Scientist: How does an antibody grip a surface where charges of both signs lie among exposed hydrophobic side chains? That is the problem at this site on a Cucumis iron-sulfur binding oxidoreductase.

The target sequence, possibly a single domain, is: MSSDFGEHVGEHAGRKYQFRSGGAFRSIDNCAKDRVVVEIATWSLTVVSEKLQVELKLRAVVAAAIALFTKGKLYRFKIQVDAKTNCGSSVQTYDVEVWIPLVGKWEVRSHRLCS

The starting antibody Fv is: VH: EVKLHQSGAELVNPGASVKISCKAPGYSFINAFMEWVKQRPGHGLEWIGEIHPESDIINYNEKFKDKATFTADTSSNTAYMQLSSLTSDDSAVYYCAKFSFGYWGQGTTVTVSS VL: DIELTQSPSSMYASLGERVTITCKASQDVSTWLNWFQQKPGKSPKTLIYHATNLQDGVPSRFSGSGSGQDYSLIISSLEFEDMGIYYCLQTLYPPLTFGGGTKLELK

Predicted structure:
């Protein structure tokens, strides 16, 4: 639906995306420069950093996808970070899933260090 | 609580430049946009722009792109906004903010003499 | 640019009264809408972020609601310290934009 002029089901950052029923994920184009992606991913790193007791600095959002639900939006991010511990720093990549409800607080649903 | 500390009031001549600083705790400095806001009596609040210090993403309000320049120094956890070619319209209180405007600096008053 | 229209521009209310302030966006802002209070000579203090979330340290008498283009700030029981100017702010689309403010005065 590359030339669709009608309303789509759901949106990210005001841009409308065509979604399949059942909450399927769609990739977010140019995610590394997307203000909304960067804000949510950065927030998620503060949560993950606190849980792991490791300083995580955003390097780049490598990939992002969104799924829409009636009560909110679910984001998946692949985030490249600089991880700093008391033993030194390293570049790591995390998969992070963030729930953004229509009502209520944002929630990191999962995080995983990629190998 | 995140505490943002801005540099002090400035009294400057027309045509000059001024550089306002905003210091944040080191952990919070790198993991959120630093926002810049202008407030004048009778003109409300205006977003000047933002900088993401670690990733170097910078977004300017088009209205201010030839007026303001953002930089950041991650070693000192300080963001800067330079205002150039000052006129009386630039006399205002300027704020920094972080964490989706969850925390605001104390404000920096810039007065451009006539 | 997204325009935010606050209503009312000013109001009087009594202690203990329920107060509702509205913010209408010129287009859908998808709950990327904050509320903050500013008292004379002071920096802004954020009350609500992302339409419904109470900022840390803000009394629970404050709440936010809304979606799409229509948002509300509610003070369930007005207290003397709640006097000031209330603003909405959309954070979805650059340039980020502010409402014109609502001045809240006690009777």

Colleague: One helix presents R35, V38, E39 and T42, with K57 and L58 on a strand and W106 in a loop. Target residues have no prefix, while H: and L: mark the binder's heavy and light chains, each numbered sequentially. All structures and outcomes here are computed predictions, with no binding measured.

Scientist: Evaluate H:F99G: better, worse or equivalent?

Colleague: Far better, by prediction, and it becomes the running best. Neither residue at this CDR-H3 position steadily touches the target, and H:E50 stops packing against R35, so contacts don't explain the gain. Glycine may relieve crowding or free the loop.

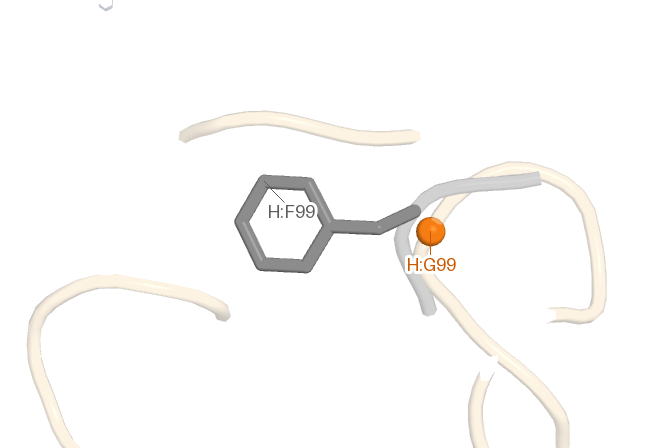
H:F99G, with the old side chain gray and the new orange; target residues, blue in close-ups, are too distant to appear. The close-ups each come from a single predicted structure, whose polar contacts are dashed; only those that persist from model to model count as bonds in the text.

Scientist: Does L:T91N with L:Y93R leave binding unchanged?

Colleague: Yes, predicted binding is about the same, so the running best stays. The hydrogen bond from L:91 to R35 uses the binder's backbone and survives. Arginine gives up tyrosine's bond to E11 and only grazes A13 and G14, suggesting those contacts are dispensable.

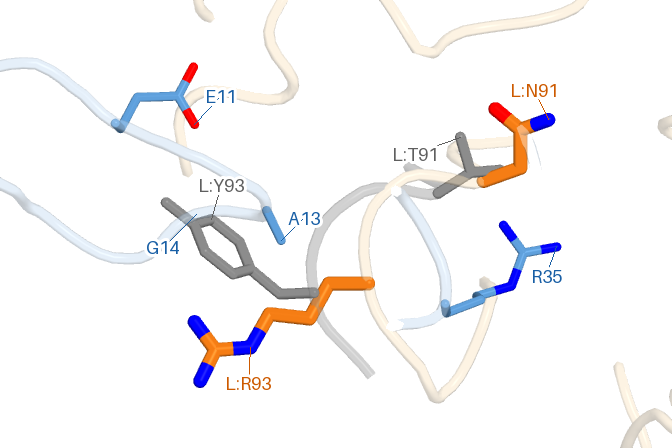
L:T91N and L:Y93R with target E11, A13, G14 and R35.

Scientist: Is H:E50Y with L:D28S a gain-of-binding variant?

Colleague: No, predicted binding falls sharply. Tyrosine rests against R35 but cannot replace glutamate's salt bridge, the likely cost. L:28 only brushes E11 either way.

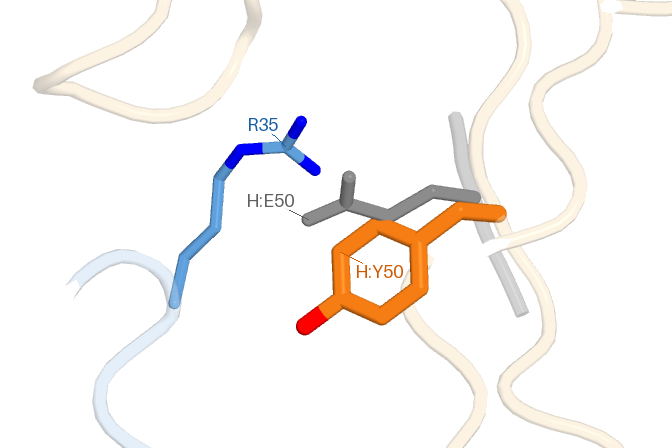
H:E50Y with target R35.

Scientist: Do H:F33N, H:H52S, L:W32L and L:N53L together reduce the hold?

Colleague: Yes, the predicted hold is greatly reduced, with no reliable pose. The mutations remove rings that cover R35, V36, V38, I40, L58 and W106, plus hydrogen bonding groups facing T42 and G104. No single change can be blamed.

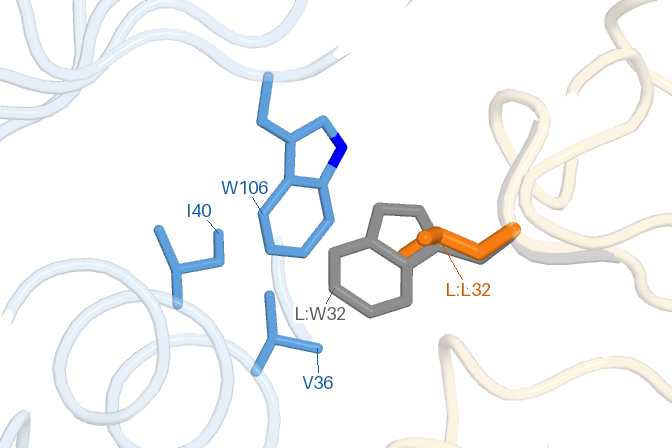
L:W32L overlaid on the earlier pose, with target V36, I40 and W106.

Scientist: Does H:S100D with L:Y93E push affinity up or down?

Colleague: Down, in the prediction. Serine's hydrogen bond to E39 gives way to two neighbouring negative charges, which probably repel. Glutamate at L:93 also loses tyrosine's contacts with E11, A13 and G14.

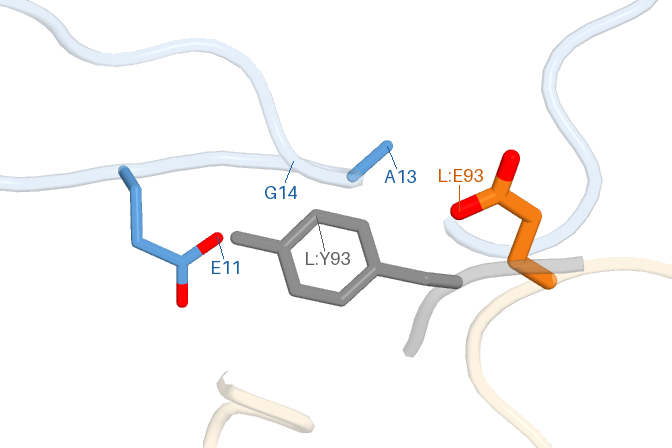
L:Y93E with target E11, A13 and G14.

Scientist: Evaluate H:N31D, H:A32F, H:S55F and L:Y49W together.

Colleague: A far worse predicted binder, with no dependable placement. Beforehand, H:N31 lies against T46, while the others skim T42, L58, R59 and K105. Three larger side chains may crowd these margins.

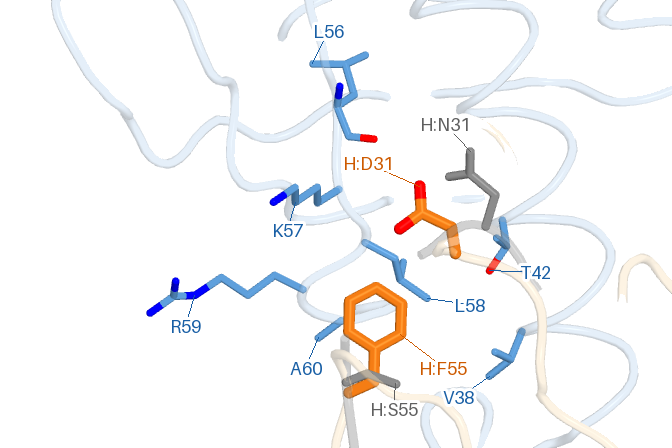
H:N31D and H:S55F overlaid on the earlier pose, with target residues including K57, L58 and R59.

Scientist: Do H:H52Y, H:E54Q, H:S55V and L:Y93S leave binding unchanged?

Colleague: No, predicted binding goes up, and all four carry forward. In CDR-H2, tyrosine keeps histidine's packing against V38 and L58 and its hydrogen bond to T42. Glutamine stays against K57 without placing a negative charge near D82, and valine settles onto L58 and R59. Those changes plausibly outweigh the contacts lost at L:93.

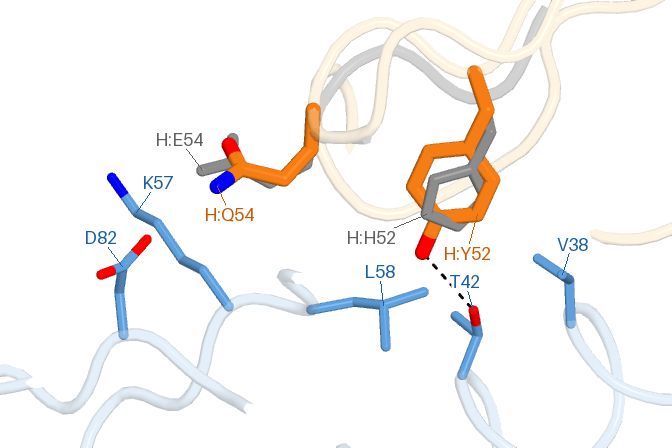
H:H52Y and H:E54Q with target V38, T42, K57, L58 and D82.

Scientist: Should L:P94L count as a gain of binding?

Colleague: No, it is predicted to be neutral, and proline stays. Either nonpolar side chain lies against R35.

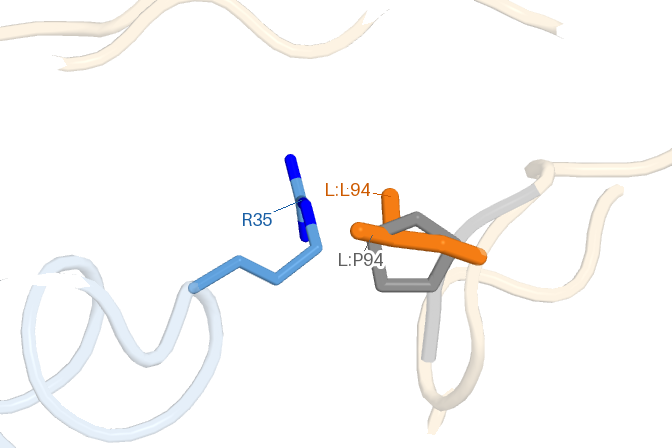
L:P94L with target R35.

Scientist: Does H:Y52F with L:L96Y weaken the hold?

Colleague: Yes, the modelled hold is much weaker and the pose uncertain. Phenylalanine lacks the hydroxyl for bonding to T42, while tyrosine may be too bulky where L:L96 meets R35. Either could be responsible.

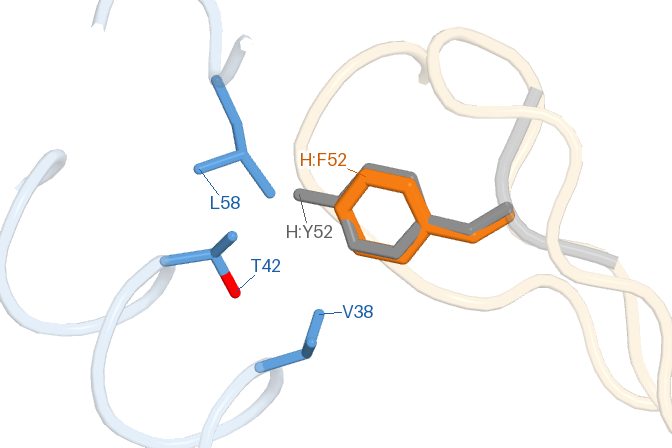
H:Y52F with target V38, T42 and L58.

Scientist: Which way does H:F33Y with L:L92F move affinity?

Colleague: Far down, as computed, though the contacts hardly explain it. H:33 still covers R35, V38 and E39, and L:92 keeps A13 and adds G14. Only the packing of L:D28 against E11 disappears.

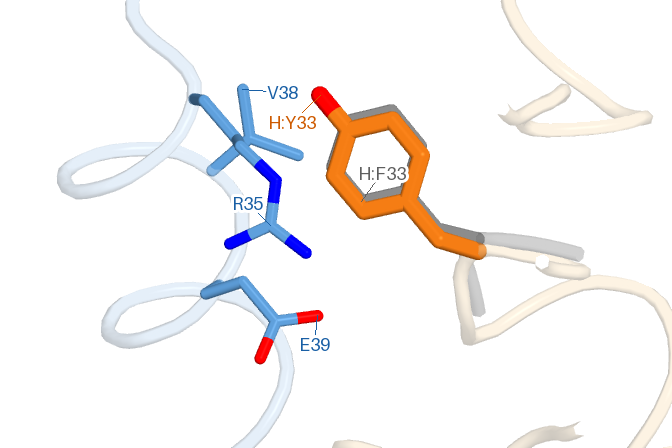
H:F33Y with target R35, V38 and E39.

Scientist: Is H:N31I with H:A32G better, worse or equivalent?

Colleague: Better in the prediction, giving a new running best. In CDR-H1, isoleucine trades asparagine's K57 contact and hydrogen bonds to the L56 and L58 backbone for packing against T46. Glycine just reaches T42, which H:Y52 now packs against too, so a closer fit may repay the lost bonds.

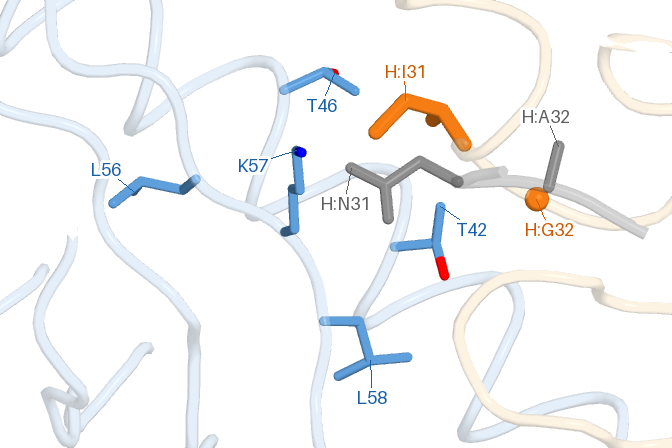
H:N31I and H:A32G with target T42, T46, L56, K57 and L58.

Scientist: On this new background, does L:P94L leave binding unchanged?

Colleague: Yes, predicted binding is essentially unchanged. Leucine again matches proline's contact with R35 and is not kept.

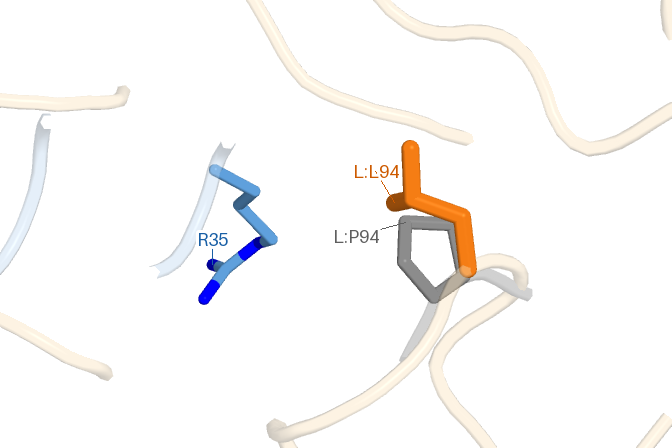
L:P94L beside target R35.

Scientist: Does H:G32E with L:N53D gain binding?

Colleague: No, it is predicted to lose a great deal. Neither acid finds a steady partner, and L:53 loses its hydrogen bond to the G104 backbone. The bond from H:Y27 to the L56 backbone also goes, as does H:Y52's packing against T42, suggesting a wider disturbance.

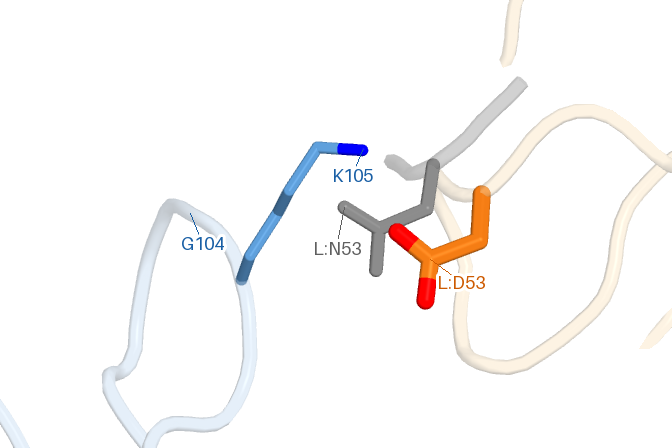
L:N53D with target G104 and K105.

Scientist: Does H:Y52L with L:L92F loosen the hold?

Colleague: Yes, the expected hold is much looser. Leucine scarcely reaches V38 and L58 and cannot bond to T42, while L:92 shifts from A13 to V36. Both variants containing L:L92F fare badly, so it may share the blame.

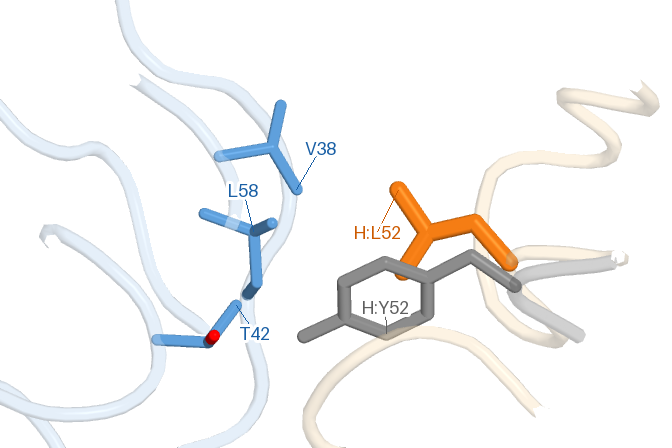
H:Y52L with target V38, T42 and L58.

Scientist: Does H:I30D with L:T52S send affinity up or down?

Colleague: Up, by prediction, and both join the running best. Aspartate keeps the packing against K57 and adds a salt bridge, a plausible source of the gain. Serine eases away from V103, while nearby L:H50 gains a hydrogen bond to W106.

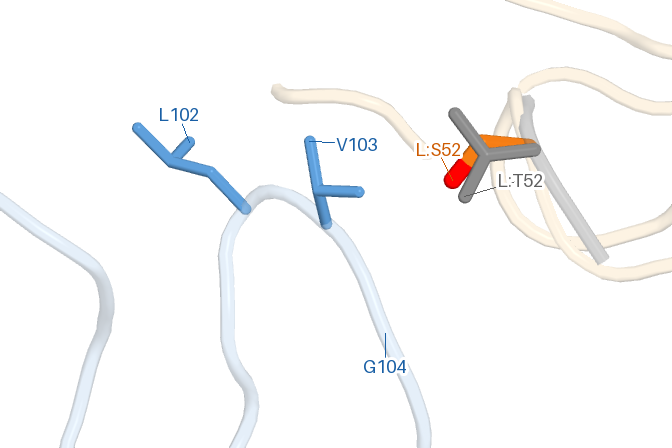
L:T52S with target L102, V103 and G104.

Scientist: How does H:I57D with L:H50F compare?

Colleague: It is predicted to bind far worse, with no trustworthy pose. Aspartate puts charge where isoleucine lies against K33 and V38, and phenylalanine cannot reproduce histidine's hydrogen bond to W106. Both may hurt.

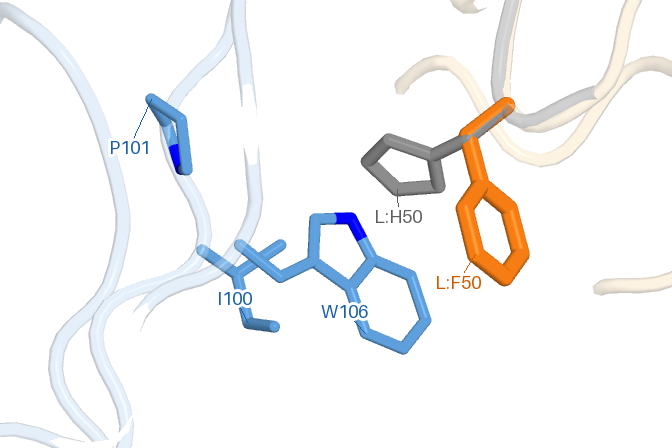
L:H50F overlaid on the earlier pose, with target I100, P101 and W106.

Scientist: Is binding unchanged by H:G32F, H:F33D, H:V55L and L:N53M?

Colleague: No, computed binding drops steeply and the pose is unresolved. An acid replaces the ring over R35, V38 and E39, and might repel E39. Larger residues also arrive near T42, L58 and G104, so the cause is unclear.

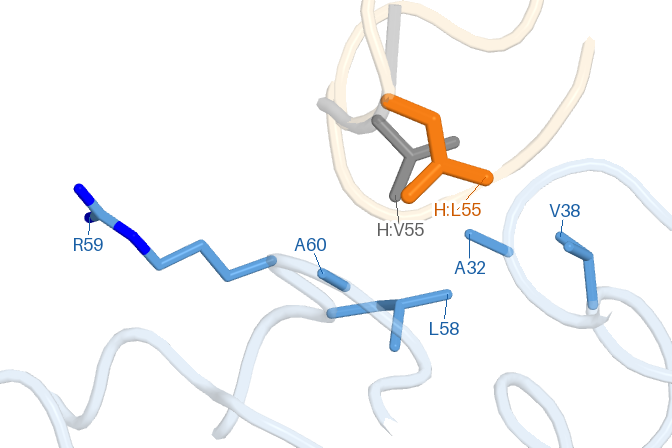
H:V55L overlaid on the earlier pose, with target residues including V38, L58 and R59.

Scientist: Is H:Y52T with H:V55M a gain-of-binding variant?

Colleague: No, the predicted loss is large. Threonine has a hydroxyl but seems too short, losing V38, T42 and L58 altogether. Methionine keeps L58 and R59 and reaches V38, apparently without making up the difference.

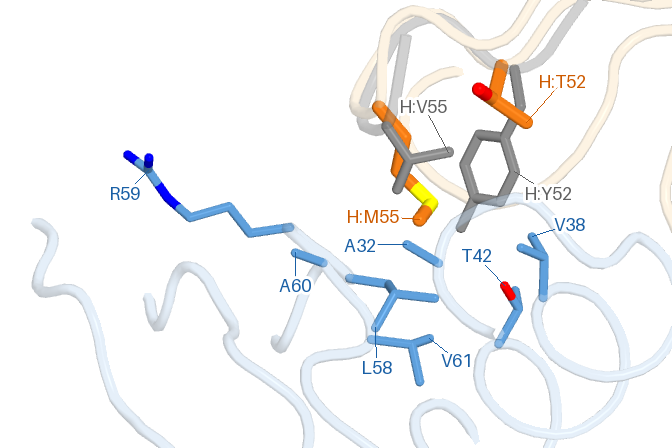
H:Y52T and H:V55M with target residues including V38, T42, L58 and R59.

Scientist: Which design is best overall?

Colleague: The one carrying H:I30D, H:N31I, H:A32G, H:H52Y, H:E54Q, H:S55V, H:F99G, L:T52S and L:Y93S. It is predicted to bind far better than the start, with a confidently modelled interface.

Its sequence is: VH: EVKLHQSGAELVNPGASVKISCKAPGYSFDIGFMEWVKQRPGHGLEWIGEIYPQVDIINYNEKFKDKATFTADTSSNTAYMQLSSLTSDDSAVYYCAKGSFGYWGQGTTVTVSS VL: DIELTQSPSSMYASLGERVTITCKASQDVSTWLNWFQQKPGKSPKTLIYHASNLQDGVPSRFSGSGSGQDYSLIISSLEFEDMGIYYCLQTLSPPLTFGGGTKLELK

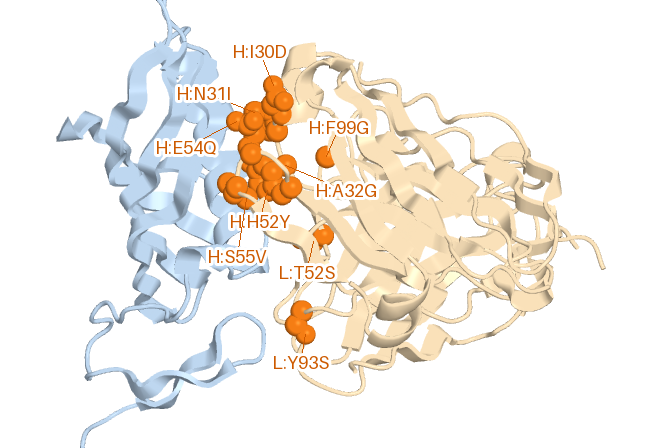
The final complex, with the target pale blue, the binder pale orange and side chains that differ from the start as orange spheres.

Scientist: What does this target want from a binder?

Colleague: The predictions favor acids opposite its positive charges: H:E35 and H:E50 at R35, and H:D30 at K57. H:F33 and L:W32 cover the helix with rings, supported by aliphatic H:V55 at L58, H:I57 at V38 and L:L96 at R35. H:52 appears to need a ring that also hydrogen bonds to T42, as tyrosine and histidine do. H:S100 and L:H50 supply polar partners for E39 and W106. Glycine is favored over phenylalanine at H:99 despite making no steady contact, the only gain traced to a single mutation.

The predictions disfavor acids at H:32, H:33, H:57, H:100 and L:53, aromatic bulk at H:32, L:92 and L:96, and losing the H:E50 salt bridge or either feature of H:52. Those warnings come from combined mutations, so each is an inference.